Scientist: What surface does this antibody Fv cover on its target, a chalcone isomerase domain-containing protein from Pseudoalteromonas?

Colleague: A hydrophobic patch formed by strands and their connecting loop, beside a loop and helix rich in charged residues. Every structure and binding outcome we discuss is computed, not measured.

Scientist: The target sequence is: MQRVIFAFLMLLFSTQGFASTSTLVNQFIENPQQVGKTSRMTYLFWDVYDASLYAPQGVYSQDQPFVLALRYLRELDGKEIAKRSLKEIEKQGFTNSSQGERWLAEMEKIFPNVSKGTMLFGVRTPGGTTQFYQDKKLIGEVKDSEFTTRFFNIWLGEKTSEPAMRAELLGLK

The starting Fv is: VH: QVQLVQSGAEVKKPGASVKVSCKAFGYIKRIDYIHWVRQAPGQGLEWVGWIALLSGETRYAQKFQGRVTMTRDTSISTAYMELSRLRSDDTAVYYCARLRLDSDDYTMSWGQGTMVTVSS VL: DIQMTQSPSSVSASVGDRVTIACQASQYIKNALNWYQQRPGKAPQLLIYAASNLSSGVPSRFSGSGSGTDFTLTINSLQPEDFATYYCQQLKREPLTFGGGTKLEIK

HC and LC mark the binder's heavy and light chains, each numbered sequentially. Is LC L91W/L96V something I'd regret ordering?

Colleague: LC Leu91 touches target Leu44 and shares a backbone hydrogen bond with target Phe45, which LC Leu96 also contacts. You probably would; predicted binding is far worse. No reliable pose emerges, and the substitutions' effects can't be separated.

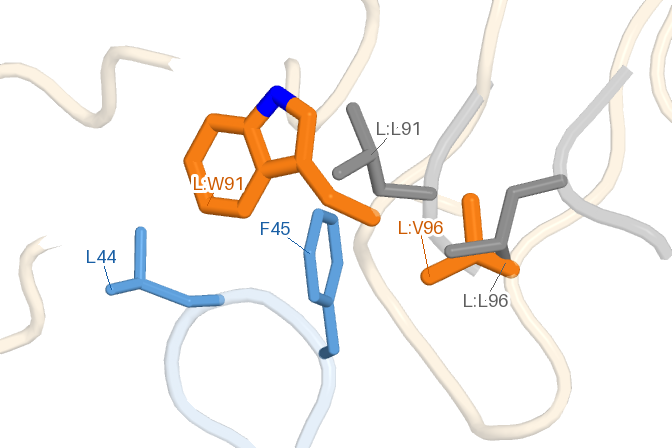
LC L91W/L96V, with old side chains in gray, new ones in orange, and target Leu44 and Phe45 in blue. Dashes in these pictures mark polar contacts in a single prediction; the text goes by what most predictions agree on, which may be fewer bonds.

Scientist: Is binding gained or reduced with LC N53Y/L91M?

Colleague: LC Asn53 has no stable target contact, while LC Leu91 meets target Leu44 and Phe45. Predicted binding is reduced, and the pose is uncertain. Flexible methionine may fit less well than leucine, but either substitution could be responsible.

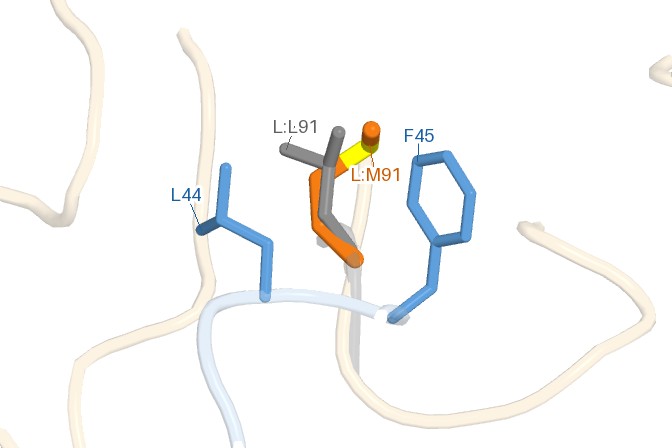
LC L91M beside target Leu44 and Phe45.

Scientist: Is the effect of HC I28T/D102F on affinity positive, negative, or null?

Colleague: HC Ile28 makes no lasting contact, and HC Asp102 sits near the like charge of target Glu80. The predicted effect is about null. HC Phe102 meets target Val48, Leu76 and Arg84, and the pose shifts, adding contacts to target Glu75 while losing some to Phe45 and Glu80. The gains and losses may cancel.

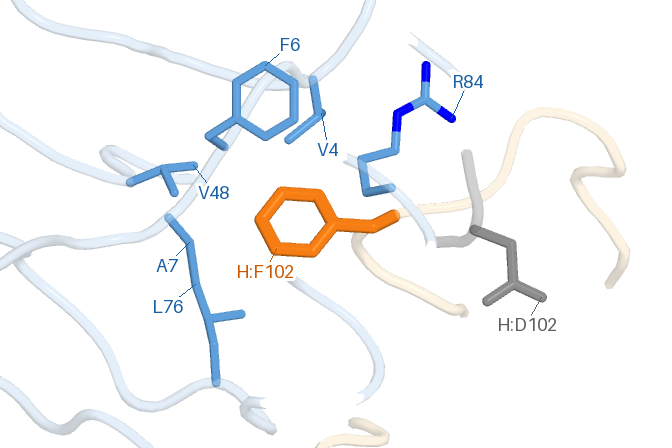
HC D102F near target Val48, Leu76 and Arg84, with the old binder overlaid on the new pose.

Scientist: Is HC S103D a neutral change?

Colleague: HC Ser103, in CDR-H3, hydrogen-bonds to Glu80 and touches Lys83 and Arg84 on the target's helix. No, it's predicted to be detrimental. There is no dependable pose, but aspartate's extra bulk and its charge beside target Glu80 are plausible causes.

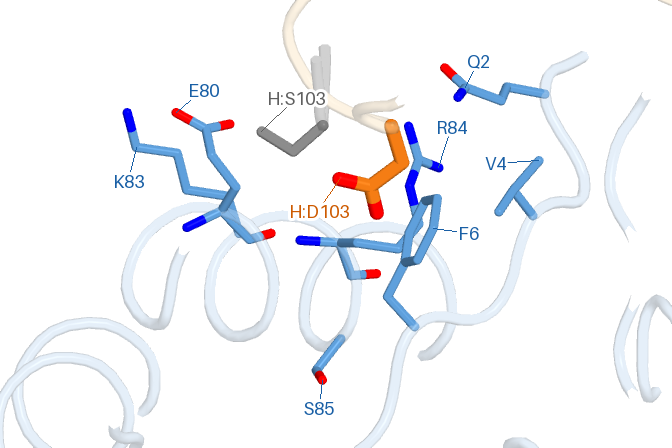
HC S103D overlaid on the earlier pose, near target Glu80, Lys83 and Arg84.

Scientist: Will the target be bound less tightly after LC L91T alone?

Colleague: That is again the CDR-L3 leucine against target Leu44 and Phe45. Yes, less tightly in the prediction, with the pose unresolved. Every candidate altering this position has fared worse, suggesting that leucine's shape matters, though only this one isolates it.

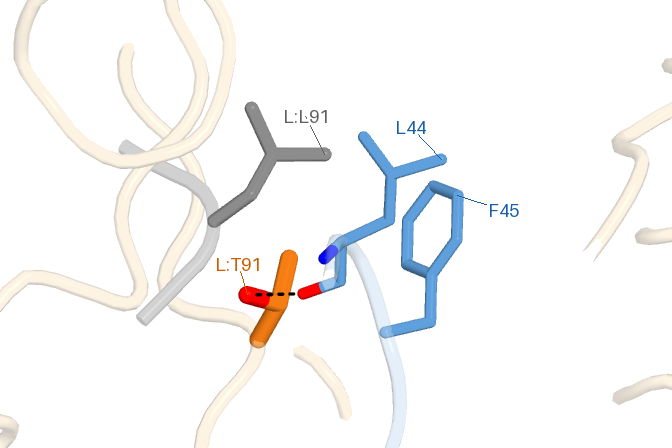
LC L91T beside target Leu44 and Phe45.

Scientist: Would I regret ordering HC E57Q with LC N53Q?

Colleague: HC Glu57 only grazes target Lys116, and LC Asn53 has no regular partner. Probably; modelled binding gets worse. The binder can't be placed reliably, and those sparse contacts don't explain the loss.

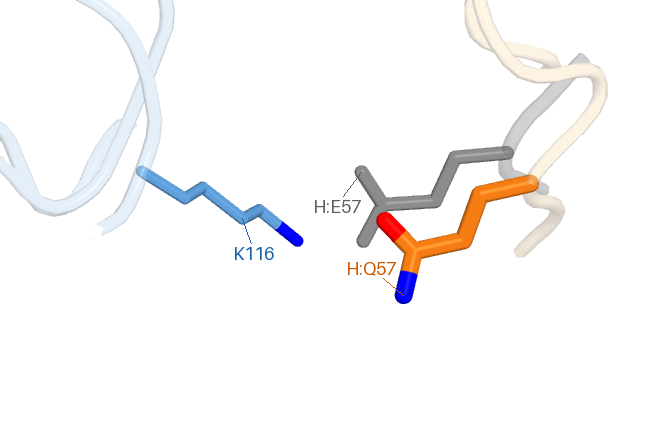
HC E57Q overlaid on the earlier pose, near target Lys116.

Scientist: Do we gain or lose binding with HC Y33I?

Colleague: HC Tyr33, in CDR-H1, lies against target Phe45 and Trp46 and hydrogen-bonds to the latter. Neither; predicted binding is about unchanged. Isoleucine touches both rings without that bond, and HC Leu99 now reaches target Phe45, so the hydrogen bond seems dispensable.

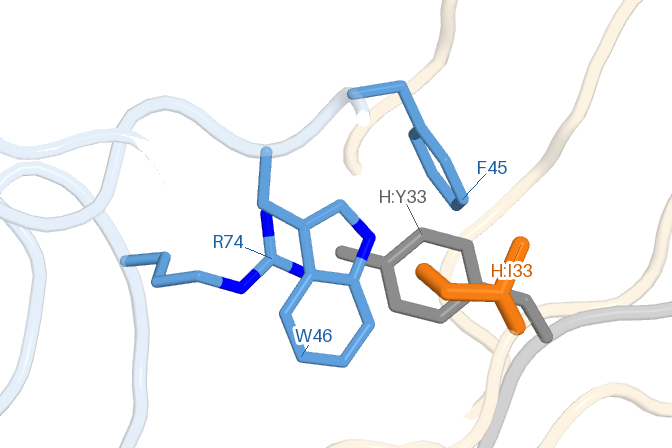
HC Y33I with target Phe45, Trp46 and Arg74.

Scientist: Is HC R30L positive, negative, or null for affinity?

Colleague: HC Arg30, also in CDR-H1, forms a salt bridge with target Glu75. Essentially null, as computed. Leucine rests against target Glu75 and Leu76, while HC Ile31 reaches target Trp46 and HC Asp104 reaches target Lys87. Added packing may offset the lost bridge. The starting design remains the baseline.

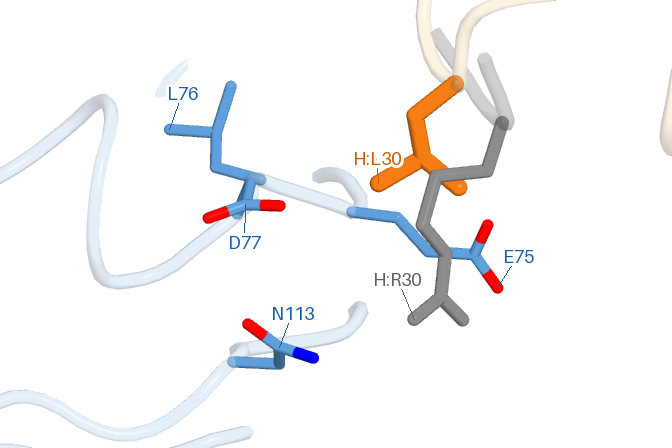
HC R30L with target Glu75, Leu76, Asp77 and Asn113.

Scientist: Is HC L54Y neutral as far as binding goes?

Colleague: HC Leu54, in CDR-H2, just brushes target Glu75. No, it's predicted to be beneficial, and this candidate becomes the baseline. Tyrosine settles against that glutamate, and HC Leu99 gains contact with target Phe45. The longer side chain probably spans a gap that leucine leaves open.

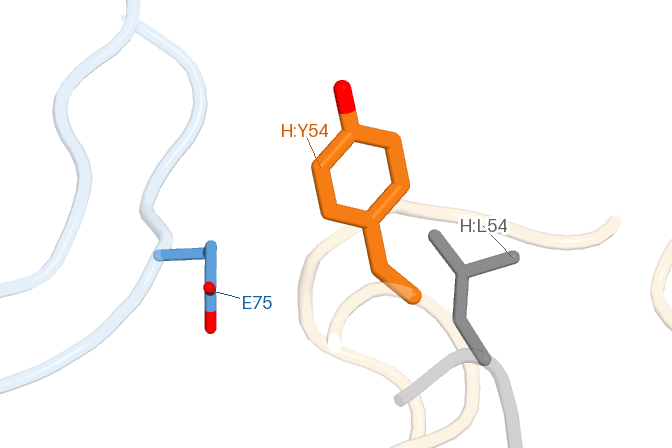
HC L54Y beside target Glu75.

Scientist: Will HC S103A loosen the hold on the target?

Colleague: In this baseline, the serine's backbone hydrogen-bonds to target Glu80 and Arg84, its hydroxyl bonds to Glu80, and it touches Lys83 and Arg84. No, the modelled hold is about equally tight. Alanine keeps the backbone bonds and the contact with target Lys83, so the hydroxyl appears unnecessary. The baseline retains serine.

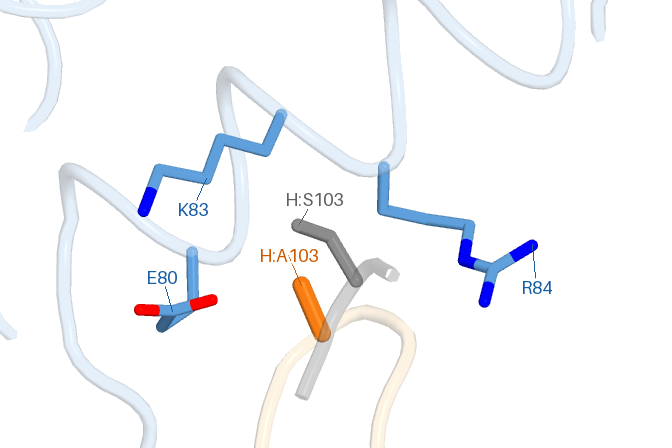
HC S103A with target Glu80, Lys83 and Arg84.

Scientist: Is LC A50F an order I'd regret?

Colleague: LC Ala50, in CDR-L2, touches target Tyr43. Probably; binding is expected to worsen. Phenylalanine contacts target Tyr43 and Leu44, while target Trp46 loses HC Tyr106 and gains contacts with HC Tyr33 and Leu99. The bulky ring may disturb neighboring packing, though the contacts don't settle it.

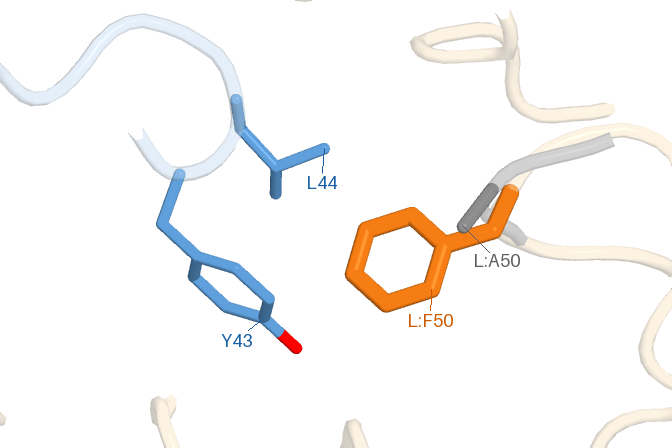
LC A50F beside target Tyr43 and Leu44.

Scientist: Is binding gained or reduced with HC D105G?

Colleague: HC Asp105, in CDR-H3, has no persistent target contact. Gained, by prediction, so the substitution joins HC L54Y in the baseline. Glycine has no such contact either, but HC Arg30 gains hydrogen bonds to target Leu76 and Ser115, and HC Ile31 to target Arg84's neighbor across the site, Arg74, while contacts with target Asp77 and Arg84 are lost. The benefit looks indirect, perhaps from loop flexibility or the removed charge.

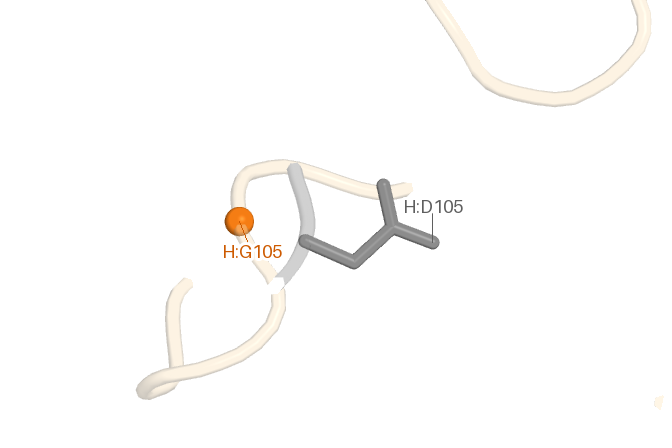
HC D105G, with no target residue close enough to be drawn.

Scientist: Is the effect of HC Y33N/S103A positive, negative, or null?

Colleague: Here HC Tyr33 touches target Phe45 and Trp46, while HC Ser103 hydrogen-bonds to target Glu80 and Lys87 and touches Lys83. The predicted effect is positive, and both are carried forward. Asparagine keeps contact with target Trp46; alanine touches target Lys83 and makes a backbone hydrogen bond to Arg84. HC Lys29 now leans on target Glu80, and HC Arg30 trades several hydrogen bonds for a backbone bond to target Asp77. Smaller side chains may let the loops resettle. HC S103A alone is neutral, but on a different baseline, so the credit stays with the pair.

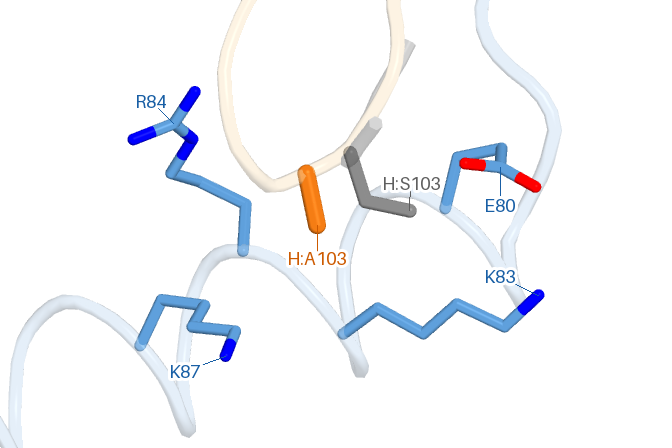
HC S103A with target Glu80, Lys83, Arg84 and Lys87.

Scientist: Is HC K29L a neutral change?

Colleague: HC Lys29, in CDR-H1, lies against target Glu80 and forms a salt bridge with it. No, it's computed to be detrimental, so lysine stays. Leucine still touches the glutamate but cannot pair with its charge, and HC Asp102 now sits close to it. Other contacts shift too, but poorer charge pairing is the likely cost.

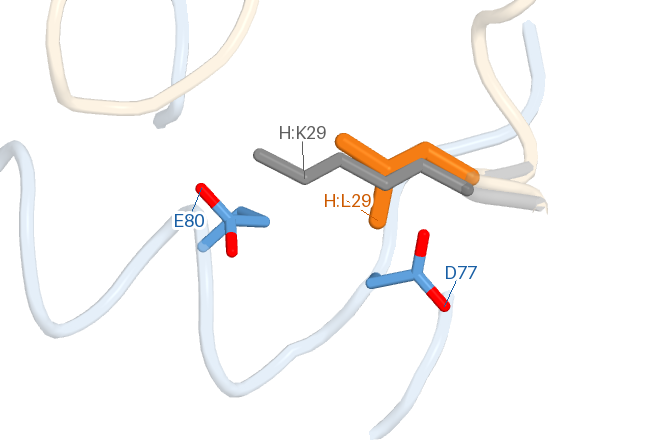
HC K29L near target Asp77 and Glu80.

Scientist: Which candidate is best overall?

Colleague: The one carrying HC Y33N/L54Y/S103A/D105G, with LC unchanged. Its predicted binding is far better than the start's, and its interface is modelled with confidence. Its sequence is: VH: QVQLVQSGAEVKKPGASVKVSCKAFGYIKRIDNIHWVRQAPGQGLEWVGWIALYSGETRYAQKFQGRVTMTRDTSISTAYMELSRLRSDDTAVYYCARLRLDADGYTMSWGQGTMVTVSS VL: DIQMTQSPSSVSASVGDRVTIACQASQYIKNALNWYQQRPGKAPQLLIYAASNLSSGVPSRFSGSGSGTDFTLTINSLQPEDFATYYCQQLKREPLTFGGGTKLEIK

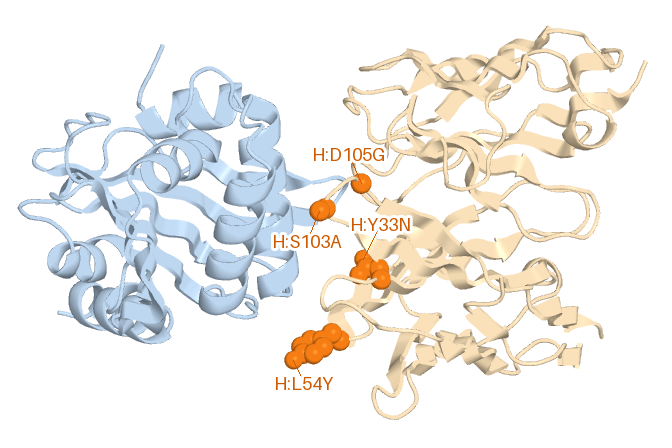
The whole final complex, with the target pale blue, the binder pale orange, and side chains that differ from the start as orange spheres.

Scientist: So what does this target want from a binder?

Colleague: The predictions favor hydrophobic and aromatic side chains around target Tyr43 through Trp46. HC His35, Trp50 and Leu99 and LC Leu91 and Leu96 surround target Phe45, while HC Ile31, Leu101 and Tyr106 cover its neighbors. On the charged side, they favor opposite charges: HC Lys29 with target Glu80 has the clearest support, and HC Arg30, Glu57 and Asp104 pair with target Asp77, Arg74 and Lys87, respectively.

They also favor tyrosine at HC 54 and glycine at HC 105, although neither is a steady contact in the final interface, and a small, uncharged residue at HC 103, best as alanine together with HC Asn33. They argue against replacing LC Leu91, putting a bulky ring at LC 50, placing an acid at HC 103, or removing the positive charge at HC 29.